# Designing a minibinder against a primase/polymerase domain

A phenylalanine on a loop, close to a histidine and a glutamate, marks the binding site on the target, a DNA primase/polymerase bifunctional N-terminal domain-containing protein. The binder is a helical miniprotein of 65 residues. All structures and binding effects described here are computed, and none has been tested by experiment.

Target sequence: MWGNIGPRVAQLSPLERVRLRRVAVRYALHGWEVTPGAFLARSRFVCGRAGCPTVGCHPALVDWEHSASSDPARVATWWRTRPHGVLLPTGRAFDVLEVSAHLGRDVLLAVQNHPAGPGVRGPVLSTPTGRWMFLVRPGDPLRPELEHCFHVVRHGPGSWIPAPPTRLPEGAVRWVVAPEQARWQLPDSYLLQNSLIAELRANGVPLAAELVPGHLPLPRQGC

Starting binder sequence: GAAAAVRYMRENKPAGTDIPRIEELQEEVKRSKELTEEERELLLKMLAAKLYVAQYRQGEFPEFR

Predicted complex (target, then binder):
């Protein structure tokens, strides 16, 4: 009994768990796959797996990549007893392009105004750690210009993101552009990457295709 | 310069989930006498981004090692 020094069973608000469940079910209703995350107890994530080496936010289920679901009834069962984080696997319903909040603000403005951009806004979330995540149509890798570019991280198959209203120790994950505001539409990743590339160039960031032979430079913008 | 950093990454391309390989490359870059300080700094940033993605995905496969 005493040998269990881990988080005590918290007196968790039923309203918090119900809210998390409702939002997770809403994502599933729109075809997004959902998996429960380790829940935040005080300042520590708890997944229930013995010997888990992961200290940060992560999927709670061992087989999460295969067991993730867009069936609302199945999704609801995961929030029956615990306020799990709401995590969204990437690579099936959408991919994610993750950037700094600073670059993200510039890109979001460029999406609205750039003639070679995607033409529509997709959902965009912010993490409390200063990251913005742009949801895009799945399947496209980073373009050659972004090869080894540390300013842009792509989450595709085998990855995931935390989604609102998930809380991290630093604060809440929030929508910058909510899925409802985007009408649950996802922009073309290739075209959003035009906006990313344009903003990086405008800030003087050297890009791989312009630095090293072995990638053909684009002859014109607006593919 | 930046061109040399891109060439290094192309020649040593780590698998996206291969944390031991990414960490090995970080140590090689730290020790290298052939890199300028600018090249070393840029490579460490590129490798840190790859390590970030790999660690993020490692949490997605909770098999303990």
């Amino acid at each position: 009994m005493w040998g269990n020094i881990g988080p005590r069973v918290a007196q968790l608000s039923p309203l918090e768990r119900v809210r998390l469940r409702r939002v997770a079910v809403r994502y599933a209703l729109h075809g997004w796959e959902v998996t429960p995350g380790a829940f935040l107890a005080r300042s520590r994530f708890v997944c229930g797996r013995a010997g888990c080496p992961t200290v940060g936010c992560h999927p709670a289920l061992v087989d999460w990549e295969h067991s993730a679901s867009s069936d609302p009834a199945r999704v609801a069962t995961w929030w029956r007893t615990r306020p799990h984080g709401v995590l969204l696997p990437t690579g099936r319903a959408f991919d994610v392009l993750e950037v700094s909040a600073h670059l993200g603000r510039d890109v979001l403005l460029a999406v609205q105004n750039h003639p070679a951009g995607p033409g529509v806004r997709g959902p965009v979330l912010s993490t409390p750690t200063g990251r913005w995540m742009f949801l895009v149509r799945p399947g496209d890798p980073l373009r050659p210009e972004l090869e080894h570019c540390f300013h842009v991280v792509r989450h595709g198959p085998g990855s995931w993101i935390p989604a609102p209203p998930t809380r991290l120790p630093e604060g809440a994950v929030r929508w910058v552009v909510a899925p409802e505001q985007a009408r649950w539409q996802l922009p073309d990743s290739y075209l959003l990457q035009n906006s990313l590339i344009a903003e990086l160039r405008a800030n003087g960031v050297p890009l791989a295709a312009e630095l090293v032979p072995g990638h053909l430079p684009l002859p014109r913008q607006g593919c | 310069g930046a061109a040399a950093a891109v060439r290094y990454m192309r020649e040593n391309k780590p698998a996206g989930t291969d944390i031991p390989r990414i960490e090995e490359l970080q140590e090689e870059v730290k020790r290298s006498k052939e890199l300028t300080e600018e090249e070393r700094e840029l490579l460490l940033k590129m490798l840190a981004a790859k390590l970030y993605v790999a660690q993020y995905r490692q949490g997605e496969f909770p098999e303990f090692r």

Each design makes replacements in the current lead, the best binder so far, and is compared with it. The starting binder is the first lead.

## 1. Y56W and F61R

Problem: Binder Tyr56, in helix 3, lies against target His155 and Trp160 and hydrogen-bonds with the latter. Binder Phe61, in a loop, has no lasting target contact. What do Y56W and F61R do?

Solution: Predicted affinity decreases, so the current lead stays. No reliable bound arrangement emerges, leaving the cause open.

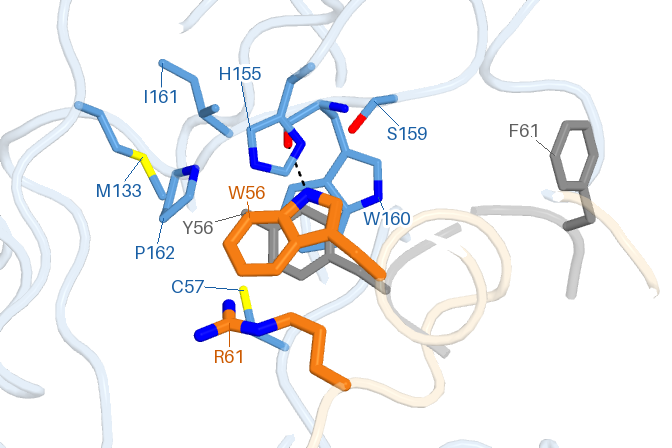
Y56W and F61R, with old side chains gray, new ones orange, and target residues, including His155 and Trp160, blue. Here and below, any dashes link polar atoms that lie close in one sampled model; the discussion ignores those that don't recur across predictions.

## 2. A3E and R10T

Problem: In binder helix 1, Ala3 touches target Leu211. Binder Arg10 forms a salt bridge to target Glu147, hydrogen-bonds to His215 and touches Val212. How do A3E and R10T fare?

Solution: They bring a large predicted loss and are dropped. The binder's placement is uncertain, but short, neutral threonine cannot keep the salt bridge, and glutamate may suit the target's leucine poorly.

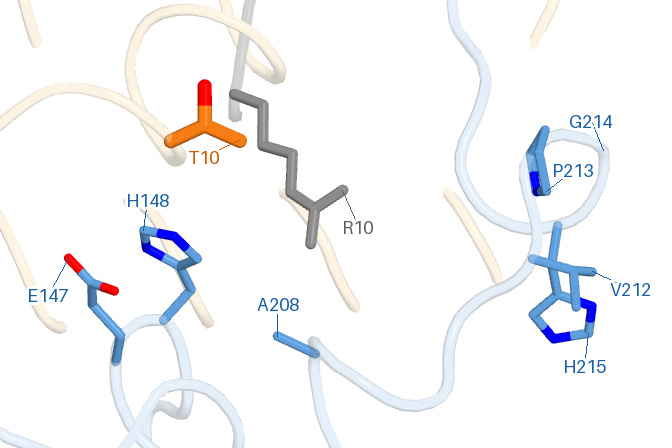
R10T near target Glu147, Val212 and His215.

## 3. R10I and F61R

Problem: Binder Arg10 pairs with target Glu147, while binder Phe61 has no regular partner. What follows from R10I with F61R?

Solution: This design scores far below the current lead. Its contacts cannot be assigned, though losing the charge pair is a plausible cost.

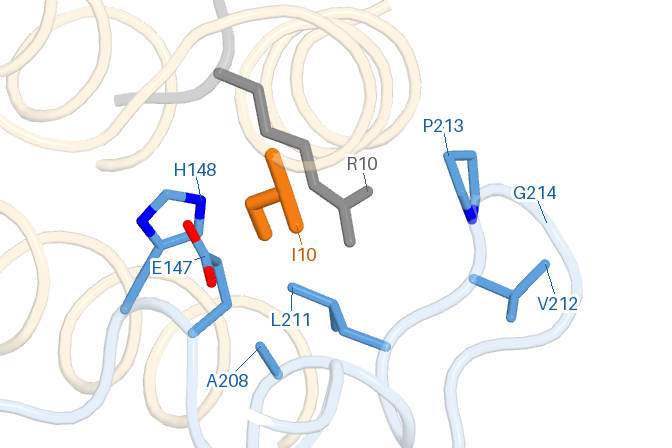
R10I beside target Glu147, His148 and Val212.

## 4. V6R and M9L

Problem: On binder helix 1, Val6 rests against target Ala208 and Val212, and binder Met9 against target His148. Do V6R and M9L help or hurt?

Solution: They are expected to hurt badly, and the binder finds no dependable position. Arginine may be putting a charge on a nonpolar patch, although M9L could also contribute.

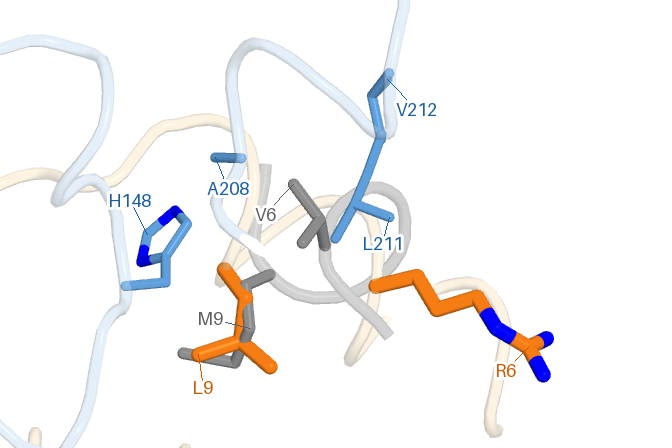
V6R and M9L overlaid on the lead's pose, near target His148, Ala208 and Val212.

## 5. R10I and P62G

Problem: R10I replaces the binder's partner for target Glu147, and P62G replaces a loop proline with no stable target contact. What is the effect?

Solution: Predicted affinity decreases sharply, with no well-defined complex. Every design lacking binder Arg10 has fared poorly, which suggests that it matters to the starting interface, though it is never replaced alone.

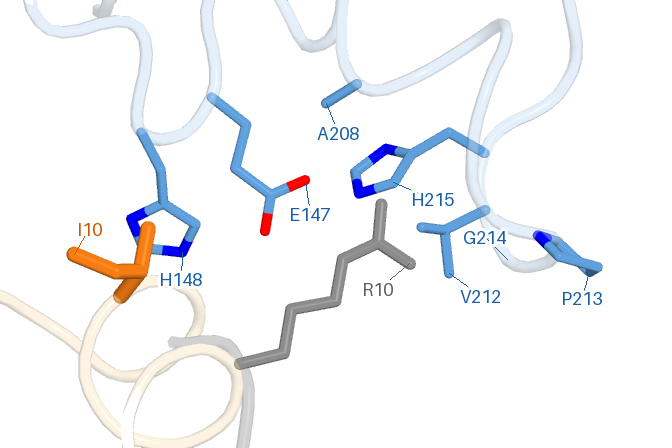
R10I overlaid on the lead's pose, near target Glu147, Val212 and His215.

## 6. R57E and E60M

Problem: Binder Arg57, in helix 3, sits against target Gly158, and binder loop residue Glu60 grazes target Trp160. How does a design with R57E and E60M compare?

Solution: It is computed to be strongly unfavorable. The new contacts are unresolved, but the charge reversal at position 57 may not suit the neighboring target loop.

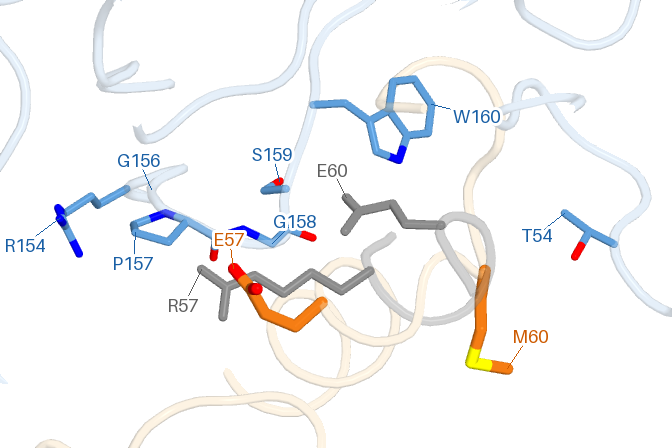
R57E and E60M overlaid on the lead's pose, near target Pro157, Gly158 and Trp160.

## 7. R7F and F61H

Problem: Binder Arg7, in helix 1, leans on target Val212, whereas binder Phe61 makes no consistent contact. What comes of R7F and F61H?

Solution: The result is a large predicted loss. No trustworthy pose is available, and the earlier contacts do not explain so steep a drop.

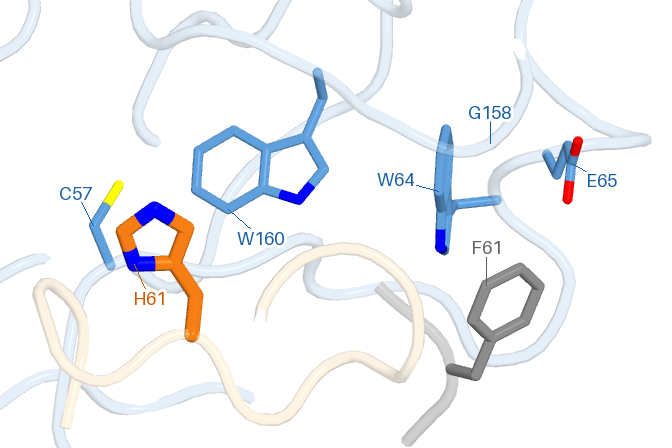
F61H overlaid on the lead's pose, near target Trp64 and Trp160.

## 8. Y52S and F64L

Problem: Binder Tyr52, in helix 3, hydrogen-bonds to target Glu98 and lies against Val153. Phe64, in the binder's tail, has no settled partner. What do Y52S and F64L do?

Solution: The pair scores far below the current lead and leaves the binding mode unclear. Serine keeps a hydroxyl but is probably too short to reach the glutamate or cover the valine.

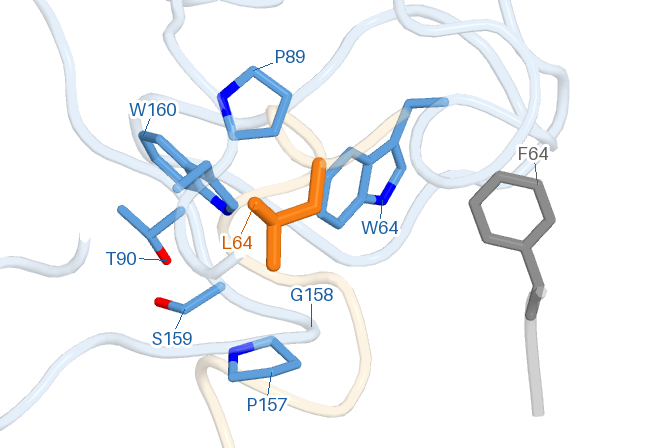
F64L overlaid on the lead's pose, near target Trp64, Pro157 and Trp160.

## 9. K45R and R57K

Problem: In binder helix 3, Lys45 meets target Phe150, and Arg57 meets target Gly158. K45R and R57K both preserve charge. How do they fare?

Solution: Predicted affinity decreases steeply, and the binder cannot be placed reliably. Side-chain shape or hydrogen-bonding geometry may matter at one or both positions, beyond charge alone.

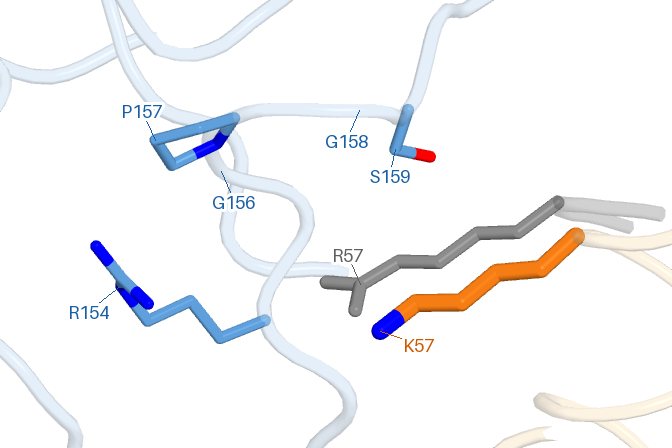
R57K beside target Pro157, Gly158 and Ser159.

## 10. V6L and F64V

Problem: Binder Val6 contacts target Ala208 and Val212, while binder Phe64 has no persistent contact. What follows from V6L and F64V?

Solution: They are computed to be very unfavorable. Without a dependable complex the cause is unclear, but extra nonpolar bulk at position 6 does not appear to guarantee a gain.

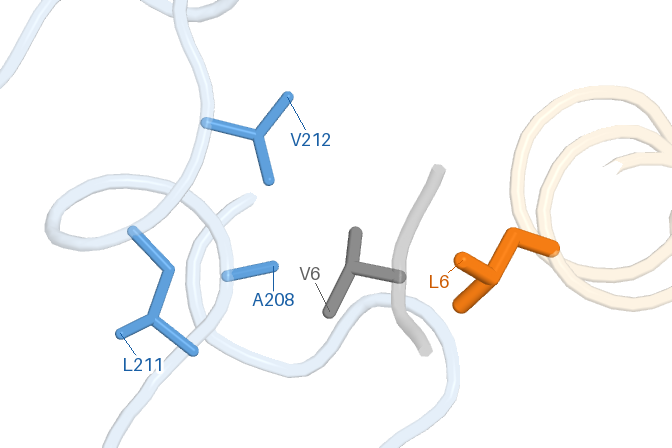
V6L overlaid on the lead's pose, near target Ala208, Leu211 and Val212.

## 11. V6Y and Y56K

Problem: Binder Val6 rests on target Ala208 and Val212, and binder Tyr56 on target His155 and Trp160. What is the effect of V6Y and Y56K?

Solution: A large predicted gain makes this design the current lead, and both replacements carry forward.

The binder shifts on the target. Its Tyr6 fits against target His148, Leu207, Ala208 and Leu211 and hydrogen-bonds to the backbone of Pro206. Binder Lys56 keeps the old tyrosine's contacts, including the hydrogen bonds with target Trp160, and binder Tyr52 now reaches target His155. Binder Ala2 and Ala3 ease away from target Leu211, and binder Arg10 stops packing against target Glu147.

Tyr6 plausibly helps by spanning two target loops and anchoring its hydroxyl, but its effect cannot be separated from that of Y56K.

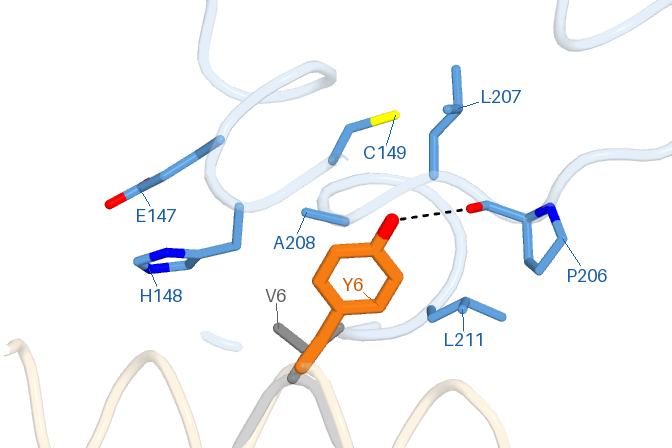
V6Y among target His148, Pro206, Leu207, Ala208 and Leu211.

## 12. M9Q and K45V

Problem: Binder Met9 lies against target His148, and binder Lys45 against target Phe150. Do M9Q and K45V help or hurt?

Solution: They are expected to hurt greatly, and no clear pose results. Glutamine is more polar than methionine, and valine is short and less suited to helices, so either could weaken packing on these rings.

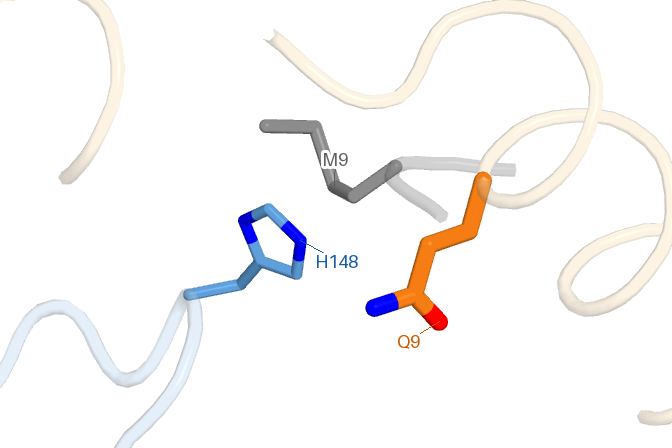
M9Q overlaid on the lead's pose, beside target His148.

## 13. A2M and L42R

Problem: Binder Ala2, in helix 1, touches target Pro206, and binder Leu42, in helix 3, touches target Phe150. What comes of A2M and L42R?

Solution: The design scores far below the current lead. Both new residues keep the same partners, so contacts alone do not explain it. Burying a charge beside the phenylalanine may be costly, or methionine may crowd the proline.

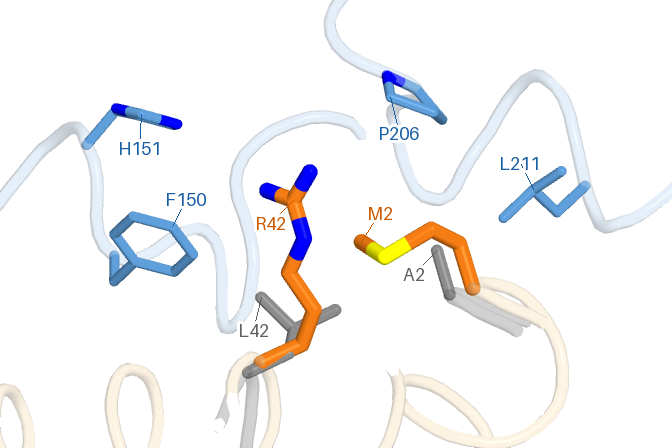
A2M and L42R with target Pro206 and Phe150.

## 14. Y6W and E60N

Problem: Binder Tyr6 spans target His148 and Ala208 and hydrogen-bonds to Pro206, while binder Glu60 now brushes target Thr54. How do Y6W and E60N fare?

Solution: They give a predicted loss and are dropped. Binder Trp6 adds target Glu147 and Cys149 but gives up Leu207 and the bond to Pro206. Binder Asn60 still only brushes target Thr54. The tyrosine's hydrogen bond may be worth more than a larger ring.

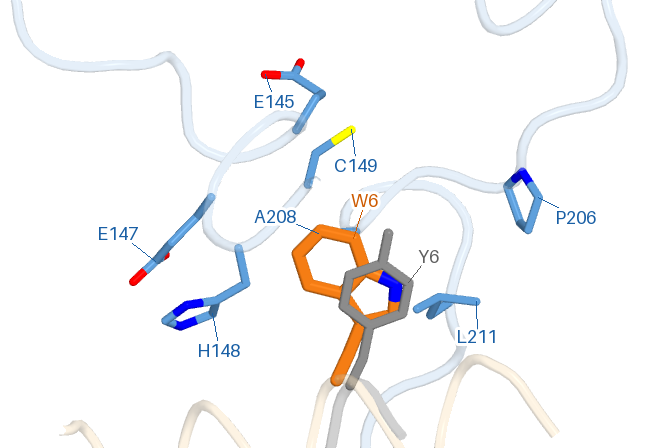
Y6W among target Glu147, His148, Cys149 and Pro206.

## 15. K56W and E60H

Problem: Binder Lys56 contacts target His155 and Trp160, and binder Glu60 lightly touches target Thr54. What do K56W and E60H do?

Solution: Predicted affinity decreases, leaving the current lead in place. Binder Trp56 keeps those contacts and adds target Met133 and Pro162, while binder His60 settles against target Thr54. Binder Lys50 gains a hydrogen bond to the backbone of target Glu147, and binder Val53 meets target Val153.

However, binder Tyr6 loses target Leu211, and binder Tyr52 loses target His155. Both designs with Trp56 score below their leads, hinting that its bulk disturbs the wider fit, though neither isolates it.

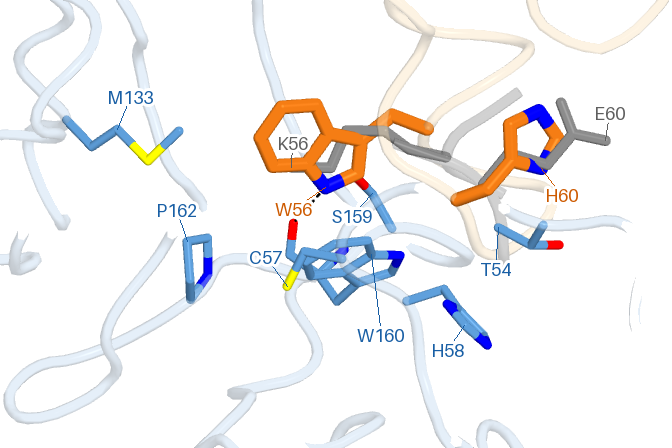
K56W and E60H near target Thr54, Met133, Trp160 and Pro162.

## 16. A3W and M46Q

Problem: Binder Ala3 just reaches target Leu211, and binder Met46, in helix 3, skims target His148 and Phe150. What follows from A3W and M46Q?

Solution: The pair is computed to be strongly unfavorable, with no reliable placement. Tryptophan may be too large here, or glutamine too polar for its surroundings.

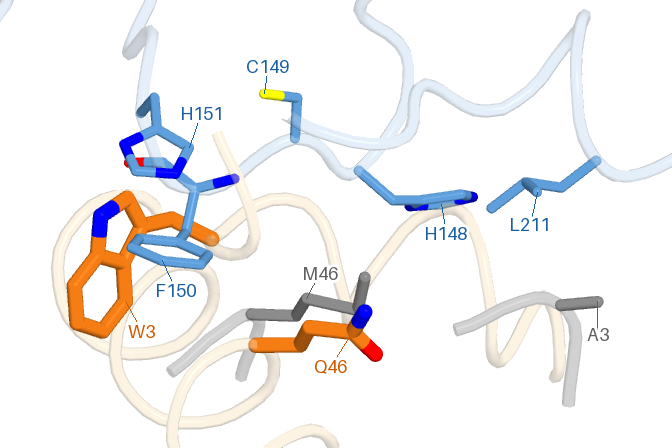
A3W and M46Q overlaid on the lead's pose, near target His148, Phe150 and Leu211.

## 17. A3W and G59Q

Problem: Binder Ala3 grazes target Leu211, and binder loop residue Gly59 has faint contact with target Thr54 and Trp64. How does A3W fare with G59Q?

Solution: The predicted loss is large, and the complex is poorly defined. A3W is a suspect because design 16 shares it, but the loop may also need glycine's flexibility.

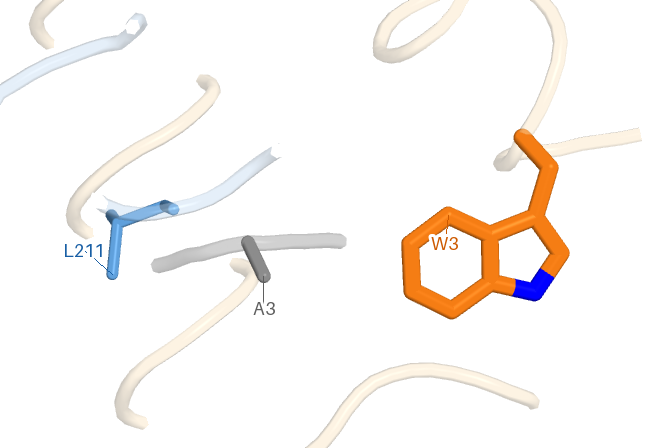
A3W overlaid on the lead's pose, beside target Leu211.

## 18. G16L and F61G

Problem: Binder loop residue Gly16 has no lasting target contact, while binder Phe61 rests on target Trp160 in the current lead. What is the effect of G16L and F61G?

Solution: Predicted affinity increases, and both replacements are kept. Binder Leu16 brushes target His148, and the backbone of binder Gly61 hydrogen-bonds to target Thr54. Binder Arg57 also gains a hydrogen bond to the backbone of target Pro157. Glycine may let the tail settle closer, though neither replacement is tested alone.

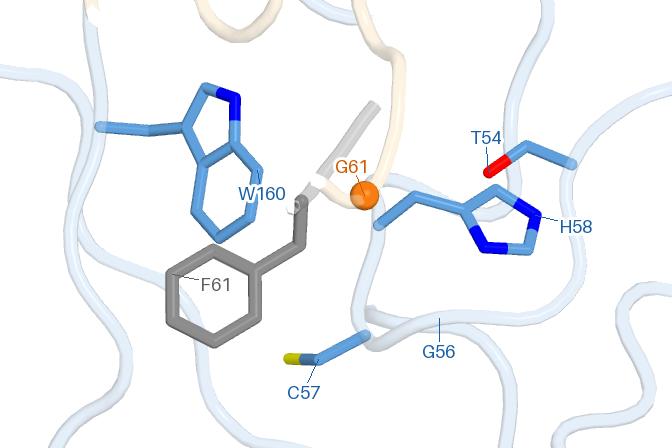
F61G near target Thr54, Cys57 and Trp160.

## What the target wants from a binder

Design 18 is the best overall. It carries V6Y, G16L, Y56K and F61G, scores far above the start, and has a confidently predicted interface.

Final binder sequence: GAAAAYRYMRENKPALTDIPRIEELQEEVKRSKELTEEERELLLKMLAAKLYVAQKRQGEGPEFR

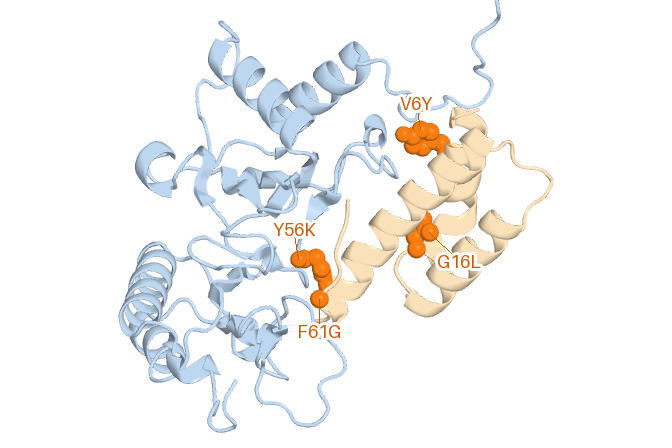
The final complex, with the target pale blue, the binder pale orange, and side chains that differ from the start as orange spheres.

In binder helix 1, the predictions favor tyrosine at position 6, with its ring against target His148 and a hydrogen bond to the backbone of Pro206. They also favor nonpolar Met9 and small residues at positions 2 and 3. Target Glu147 appears to want a positive partner, supplied by binder Arg10 at the start and Lys13 in the final design.

In binder helix 3, the favored arrangement covers target Phe150 with Leu42, Ala49 and the aliphatic stem of Lys45. Binder Tyr52 offers a ring and a hydrogen bond to target Glu98, slender binder Lys56 lies along target His155 and Trp160, and binder Arg57 bonds to the backbone of target Pro157. In the tail, binder Gly61 reaches target Thr54 through its backbone, and binder Phe64 rests on target Arg131 and Val153.

The predictions disfavor designs with tryptophan at binder positions 3, 6 or 56, arginine at 6 or 42, leucine at 6, serine at 52, or the replacements tried at 9, 10, 45 and 57. Because every replacement comes in a pair, these preferences for individual positions remain inferences.